Designing a nanobody against a cyanobacterial copper-binding protein

The target is a four-helix bundle copper-binding protein from Cyanobacteriota, possibly a single domain of it: MPHQINQSSIDVIVDCAVKCEHCADECIGSMPDCARLCRDCSQMCWTIAGFMSRGSQFIEQVSRACIDICETCAKECETHDNPHCQKCAEACRQSLEVFKKISTVAVGR

The starting nanobody, numbered sequentially along its chain, is: QVQLVESGGGLVQAEGSLRLSCLVSGDTSSAYSMGWYRQAPGKQREFVARIYKSGITSYADSVRGRFTISKDNSKKTLYLQMGSLQPEDTAVYYCRLISDEAYWGQGTQVTVSS

Here is the predicted structure of the unmutated complex.
Amino acid sequence: MPHQINQSSIDVIVDCAVKCEHCADECIGSMPDCARLCRDCSQMCWTIAGFMSRGSQFIEQVSRACIDICETCAKECETHDNPHCQKCAEACRQSLEVFKKISTVAVGR
Amino acid sequence: QVQLVESGGGLVQAEGSLRLSCLVSGDTSSAYSMGWYRQAPGKQREFVARIYKSGITSYADSVRGRFTISKDNSKKTLYLQMGSLQPEDTAVYYCRLISDEAYWGQGTQVTVSS
């Protein structure tokens, strides 16, 4: 069943990708560990948004990797007081709810 | 101007419970998040828990499952419910609000005896 992921879930993940891109750029000179994590998280969010948009058979597997990356990114960003890190961390946490739902659905799999 | 006043600290036995409160005064409409930090003697201040504008919460691994952050917007109060307290939880606990500026409270002492 292609495209079973609704548009609101894709919108959450795209928002995360955008906020992580911005956060990575803002952190590049001052917080390089944060910048690296945000870059990784953004790239994964863009990738899975594409997979979800196409109804790829690999959405569940990619979502599992996204959980680890987004959790690590959120933990790093929420330790910083600036707005771009706080917004990035919140977006990562919202995306984690989507990924966990996708990767833990057993019935109908 | 935002002010944060913590209360609810004290001495408690191990495995006991406490609830900390943080009364927030001023305009909080632009706040991105509110949270709790703690500082034990001789250690750096560390993150404990956070609640975002959306209601999403996050916890330090050392307190996950034992502590619960919440807020009551009508009372302008942030809470930290602390359960299963251990001596290593002994610290000064600080309320934190993050908006375009970041604010600290003055702290409240929590002491957990064995």

Every structure and binding effect described here, however plausible, is computed rather than measured.

The first variant makes two substitutions in the nanobody's CDR3, I98→V and D100→E. The model cannot place the starting design on the target with confidence, so neither original residue has a known partner. The variant comes out behind in the prediction. Its position is uncertain too, and no contacts explain why a shorter hydrophobic side chain and a longer acid fare worse.

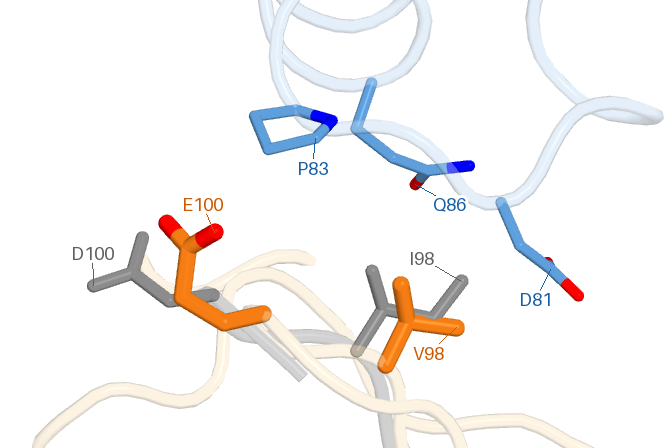
I98→V and D100→E near target D81, P83 and Q86, with old side chains in gray, new ones in orange and target residues in blue. These views use one predicted model apiece and draw its polar contacts as dashes; the text counts only contacts that most of the models share.

Working again from the start, the next variant pairs I98→V with R96→L, trading a positive charge in CDR3 for a hydrophobic group. The calculation disfavors it, and no reliable binding arrangement emerges. Valine 98 is common to both variants so far, but it has not been tested alone.

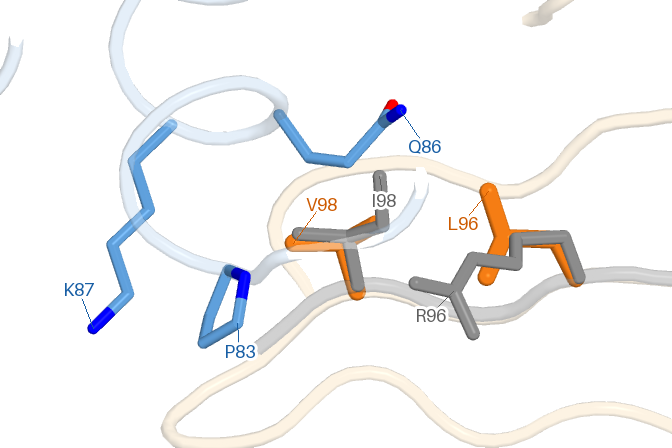
I98→V and R96→L near target P83, Q86 and K87, with the old binder laid onto the new pose.

In CDR2, S54→D adds a negative charge and I56→G removes a side chain entirely. This variant is less likely to bind than the start, by the model. Glycine offers less surface to bury and can loosen a loop, though without a dependable complex that is only a possible cause.

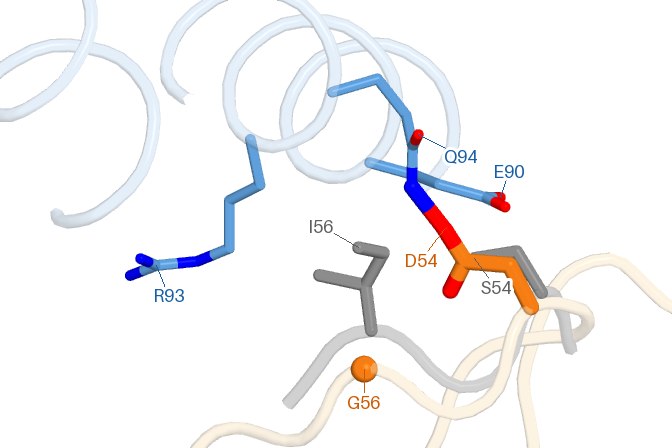
S54→D and I56→G beside target E90, R93 and Q94.

S33→N puts an amide in the binder's CDR1, while Y52→E replaces an aromatic ring in CDR2 with an acid. The pair is predicted to be damaging. Where the nanobody sits remains unresolved, so the loss cannot be traced to a particular interaction.

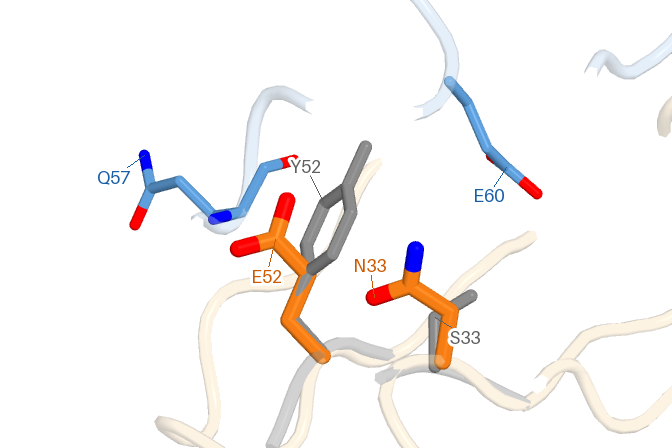
Y52→E and S33→N near target Q57 and E60, with the old binder laid onto the new pose.

Y52→F keeps that ring and removes only its hydroxyl, and the accompanying I98→Y adds a ring to CDR3. Compared with the start, the variant is predicted to bind more weakly. It also lacks a convincing placement, leaving open whether the missing hydroxyl or the extra bulk matters.

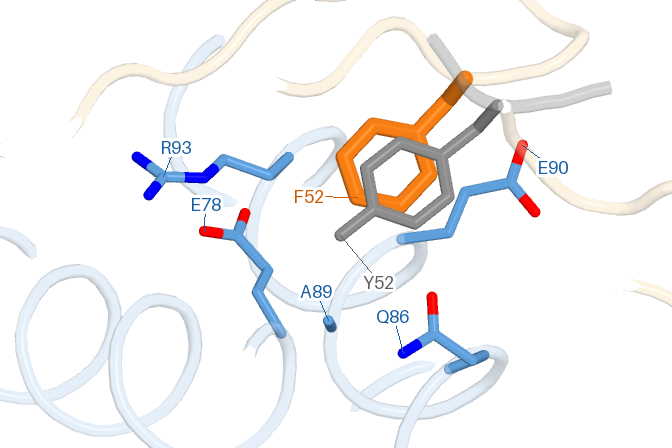
Y52→F among target E78, Q86, A89, E90 and R93.

The next substitutions, Y52→N and S58→P, both lie in the binder's CDR2. They are disfavored by the calculation, and the complex stays ill defined. Proline restricts the backbone and cannot donate a backbone hydrogen bond, which might add to any cost of losing the tyrosine.

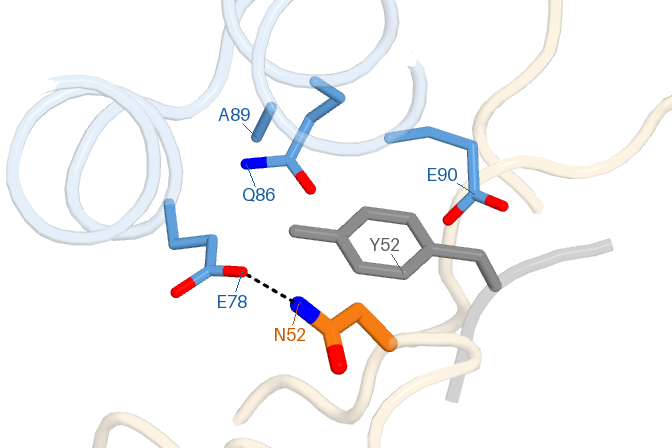
Y52→N with target E78, Q86, A89 and E90.

Two binder tyrosines change together in Y32→S and Y52→K, one in CDR1 and the other in CDR2. The prediction puts this variant behind the start. Exchanging the rings for a small polar group and a flexible positive one yields no trustworthy interface from which to read a reason.

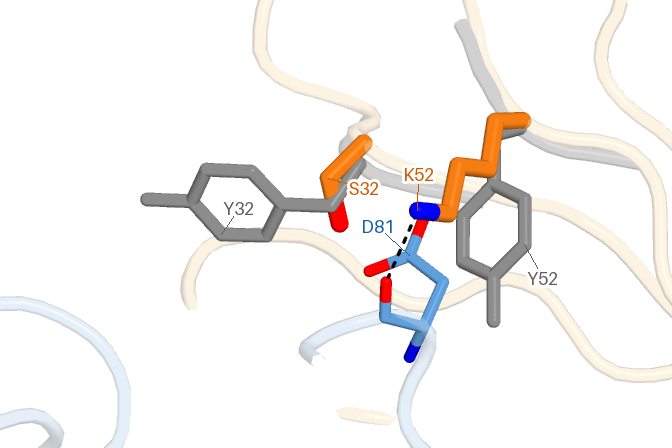
Y52→K and Y32→S near target D81, with the old binder laid onto the new pose.

Y52→L offers a hydrophobic side chain without a ring, again alongside I98→Y. By the model, binding becomes less likely. As with phenylalanine at this position, the nanobody finds no clear site, and the two substitutions cannot be judged separately.

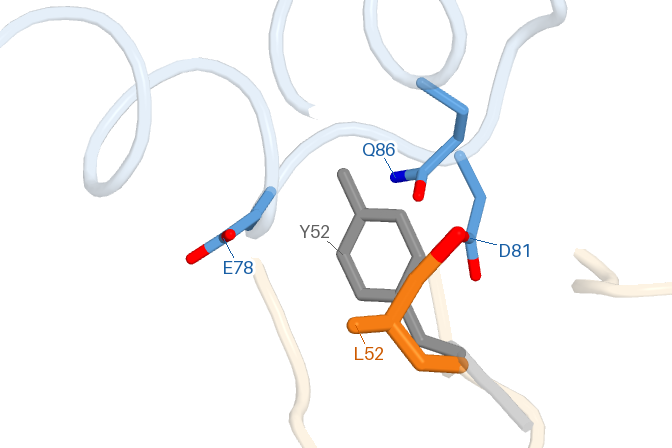
Y52→L near target E78, D81 and Q86, with the old binder laid onto the new pose.

S33→T adds a methyl group in CDR1, and R96→H puts a shorter, mostly neutral side chain in CDR3. Weaker binding is predicted, again with no credible contacts to account for it. The starting design remains the running best.

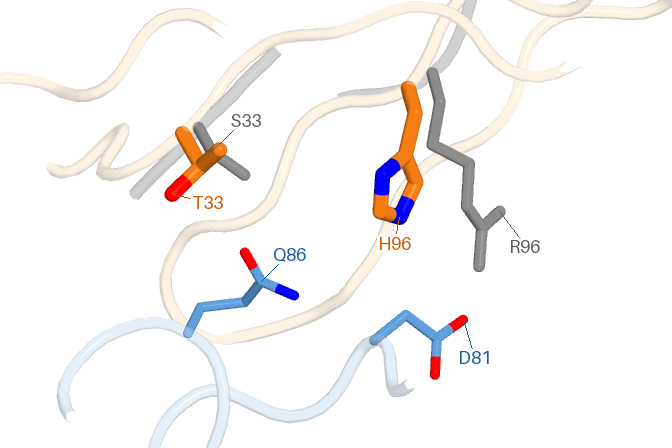
R96→H and S33→T beside target D81 and Q86.

Y32→V shrinks a CDR1 side chain and D100→E lengthens an acid in CDR3, both at positions with no established partner. This variant comes out ahead in the prediction and becomes the running best, carrying both substitutions forward. The model now places the nanobody with confidence. Its V32 rests against P83, Q86 and K87 on a target helix, while its E100 only grazes P83. A compact hydrophobic group may fit the proline ring and the neighboring side chain stems better than tyrosine does. That points toward valine as the main contributor, especially as D100→E appeared in an earlier losing pair, but no variant isolates it.

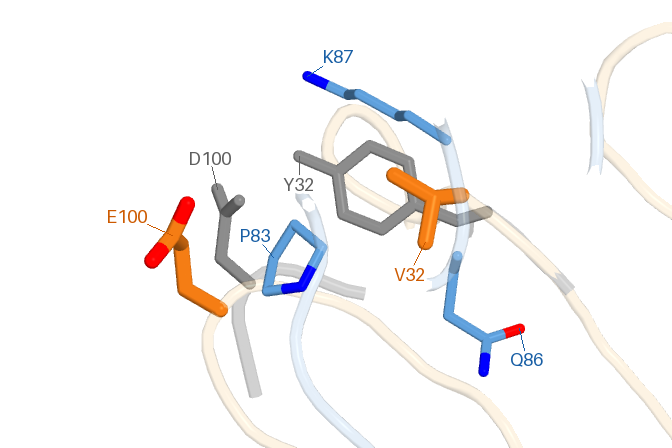
Y32→V and D100→E with target P83, Q86 and K87.

On this new background come S33→H and S58→T. The binder's S33 hydrogen bonds to target Q86, and its S58 hydrogen bonds to target E78 and R93 while lying against the arginine. The pair is predicted to be severely damaging, and confidence in the complex disappears. Both serines may occupy tight spaces. Threonine keeps a hydroxyl, but its extra methyl, or histidine's ring, could push the partners out of alignment.

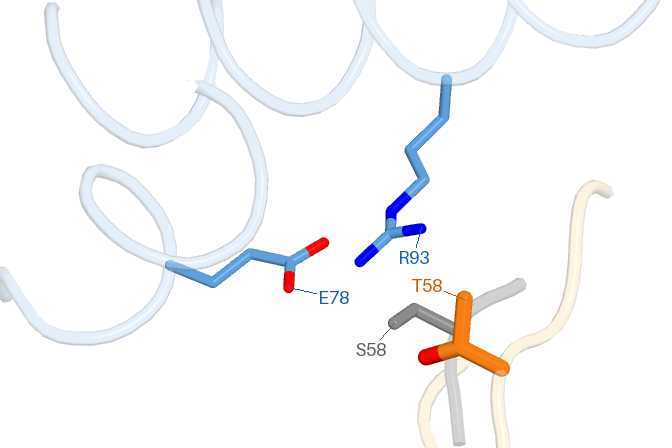
S58→T beside target E78 and R93.

K53→R and S54→N alter neighbors in CDR2. The binder's K53 only brushes target E90, whereas S54 holds that glutamate with both side chain and backbone hydrogen bonds. The variant falls far behind the running best in the prediction, with no dependable placement left. Since the lysine does so little, the serine is the likelier loss: a small hydroxyl and the adjacent backbone can cradle a carboxylate in a way that a longer amide may not.

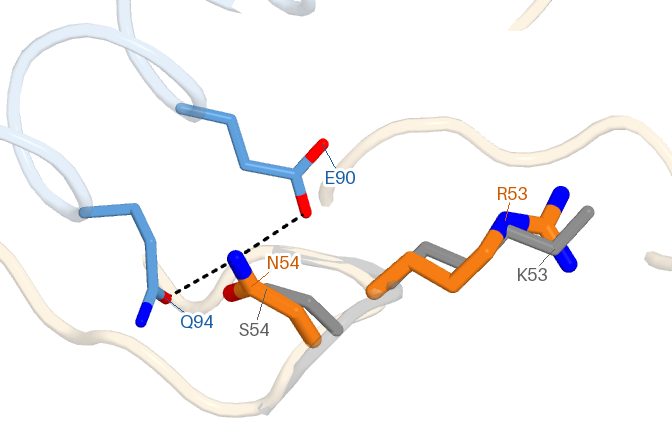
S54→N and K53→R near target E90 and Q94.

Next are S33→R and Y52→S. Besides the serine that bonds to target Q86, this replaces a tyrosine that hydrogen bonds to target E78 and lies across Q86, A89 and E90. The calculation strongly disfavors the result and no longer settles on an interface. Arginine probably crowds a small site, while serine at position 52 would be too short to cover the helix or reach the glutamate.

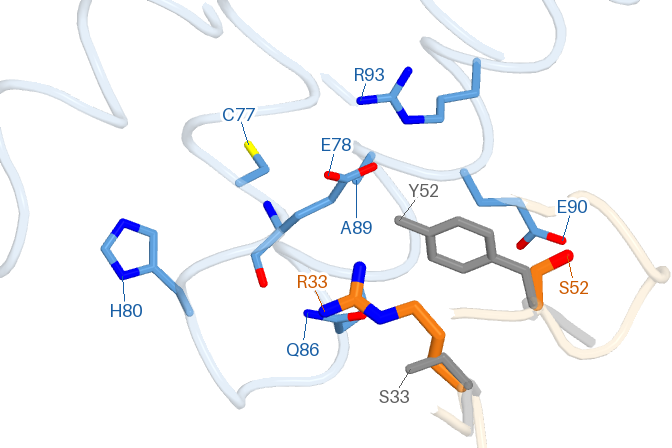
Y52→S and S33→R among target C77, E78, H80, Q86, A89, E90 and R93, with the variant laid onto the earlier design's pose.

Y52→Q and S54→E change that same tyrosine together with the binder serine that grips target E90. This variant is much less likely to bind, by the model, and its position becomes uncertain. Glutamine can form hydrogen bonds but lacks a broad ring, and glutamate at position 54 would put a negative charge next to the target's own. Either could explain the drop.

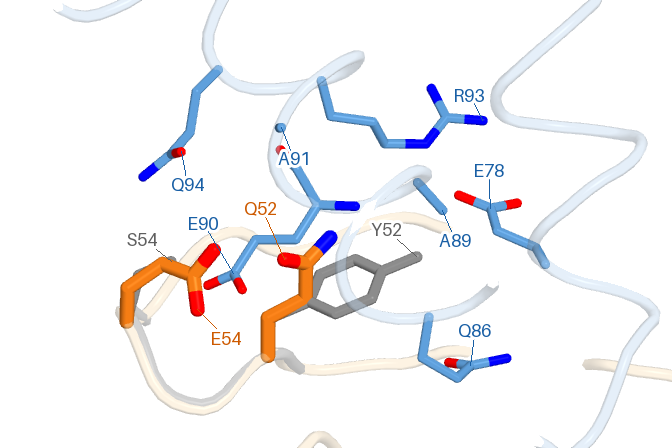
Y52→Q and S54→E among target E78, Q86, A89, E90, A91, R93 and Q94, with the variant laid onto the earlier design's pose.

R50→M and K53→I remove two positive charges from CDR2. The binder's R50 hydrogen bonds to target Q86 and the backbone of E78, while K53 is at the fringe of E90. The substitutions are predicted to be tolerated, with essentially no change, and the running best stays as it is. M50 makes only glancing contact with E78 and Q86, and I53 is as peripheral as the lysine was. Elsewhere, binder Y52 settles against target E78 and binder A102 against target D81. This packing may offset the lost bonds, and neither charge appears essential.

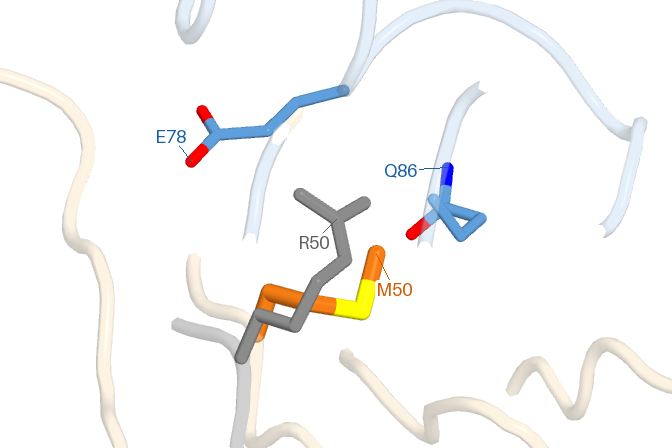
R50→M with target E78 and Q86.

R50→N shortens the same arginine, this time with I98→T in CDR3, where the isoleucine leans on target D81 and Q86. The variant is predicted to bind much more tightly, and it becomes the running best with both substitutions kept. N50 retains a hydrogen bond to target Q86, and T98 nestles against target N82, P83 and Q86. The nanobody's framework also gains contacts, with Y37 bonding to the backbone of target E78 and F47 pressing against that residue. Binder R96 loses its salt bridge to target D81 but gains a hydrogen bond to Q86. Smaller polar side chains plausibly let the surfaces approach more closely while still suiting the glutamine, although the gain belongs to the pair.

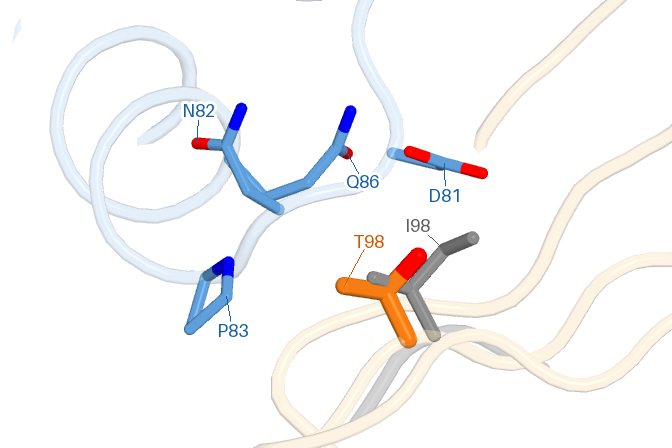
I98→T beside target D81, N82, P83 and Q86.

Y52→R and S58→D introduce opposite charges into CDR2. In the running best, Y52 covers target A89 and E90, S58 bonds to and lies against target R93, and both hydrogen bond to target E78. The calculation heavily disfavors this variant, and the well-defined complex is lost. Although arginine could in principle pair with the glutamates and aspartate with R93, the aspartate would also sit near E78. Neutral hydroxyls seem better suited to this mixture of charges, and the ring's packing may be hard to replace.

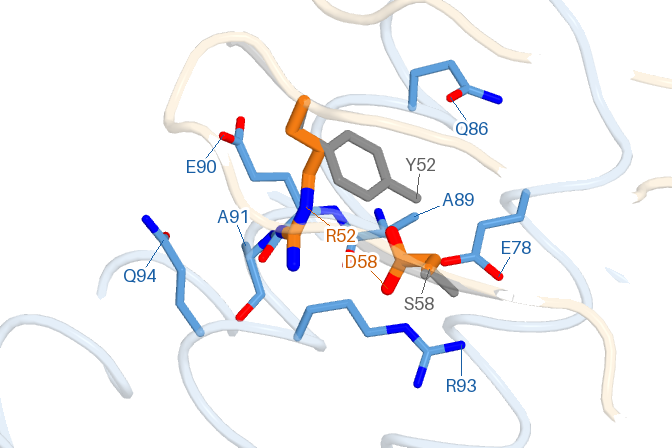
Y52→R and S58→D among target E78, Q86, A89, E90, A91, R93 and Q94, with the variant laid onto the earlier design's pose.

V32→I adds a carbon in CDR1, and R96→L removes a charge from CDR3. At this stage the valine touches target Q86 and K87, while the arginine lies against target D81 and hydrogen bonds to Q86 and the backbone of H80. The pair is predicted to be advantageous and is carried forward as the running best. I32 reaches target P83 as well as Q86 and K87, and L96 stays against D81 without the arginine's bonds. Binder I56 gains contact with target E97, while T98 loses touch with N82. Fuller hydrophobic packing may outweigh the missing bonds. R96→L also appeared in a losing variant of the starting design, so its effect may depend on its surroundings, or the isoleucine may be doing the work.

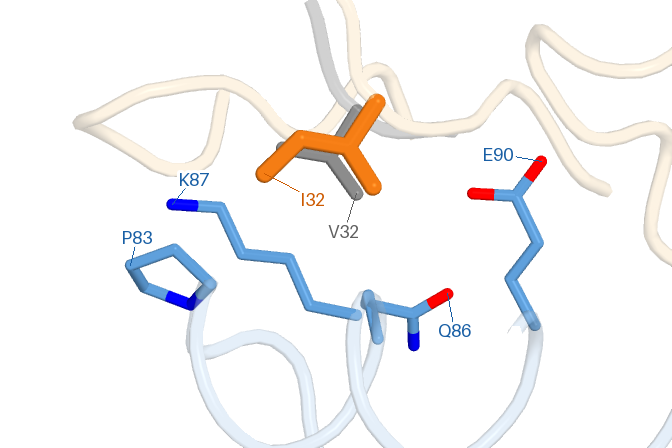
V32→I with target P83, Q86, K87 and E90.

I32→V and I56→V each trim a carbon from a binder isoleucine. I32 lies over target P83, Q86 and K87, and I56, in CDR2, extends along target R93, Q94 and E97. This variant comes out behind in the prediction. V32 no longer reaches P83, and V56 keeps only R93. The extra length appears useful for covering the helix, though the cost cannot be divided between the two positions.

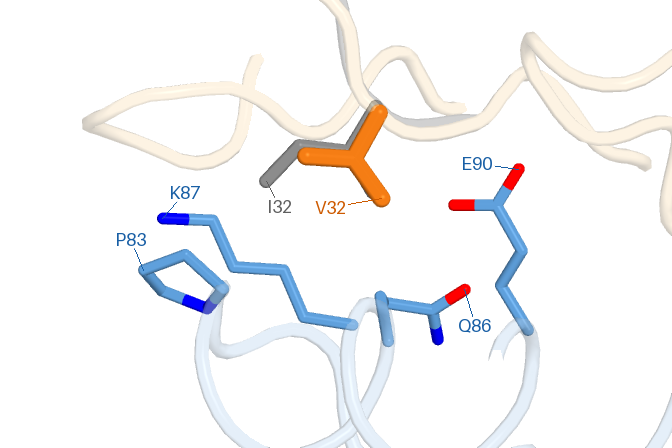
I32→V with target P83, Q86, K87 and E90.

The best design overall is therefore the one that emerged from V32→I and R96→L. Relative to the start it carries Y32→I, R50→N, R96→L, I98→T and D100→E, and it is predicted to be far more likely to bind, with a confidently modelled interface.

Its sequence is: QVQLVESGGGLVQAEGSLRLSCLVSGDTSSAISMGWYRQAPGKQREFVANIYKSGITSYADSVRGRFTISKDNSKKTLYLQMGSLQPEDTAVYYCLLTSEEAYWGQGTQVTVSS

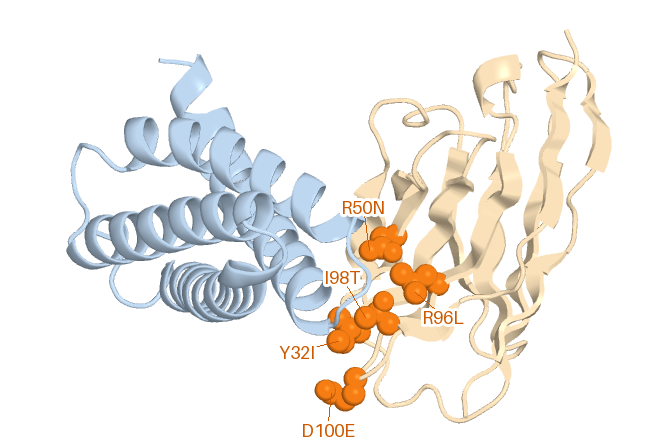
The whole final complex, with the target in pale blue, the binder in pale orange and side chains that differ from the start as orange spheres.

On this target, the predictions favor a close fit to the polar surface running from K75 to E97, across two helices and their connecting loop. Target Q86 is a hub, hydrogen bonding with binder S33, Y37 and N50 and lying against T98, so modestly sized polar groups suit positions 33, 50 and 98. Target E78 takes hydrogen bonds from binder Y37, Y52 and S58, with F47 alongside. The favored CDR2 keeps a tyrosine at 52 to cover target A89 and E90, a serine at 54 to hold E90, and a serine at 58 between E78 and R93.

Around those bonds, the calculations prefer aliphatic side chains long enough to cover the surface: isoleucine at binder position 32 over target P83 and K87, and at 56 along R93, Q94 and E97. Target D81 meets binder L96, A102 and W104, the tryptophan supplying a hydrogen bond. Binder D61 and E100 form salt bridges with target K75 and K87, though neither bridge is tested alone, and position 53 appears permissive.

The predictions argue against replacing the binder's Y52, putting larger or charged groups in place of serines 33, 54 and 58, or shortening the two isoleucines. Every variant that did so fell behind, although each changed two positions at once, so the warnings are firmer for the combinations than for any single substitution.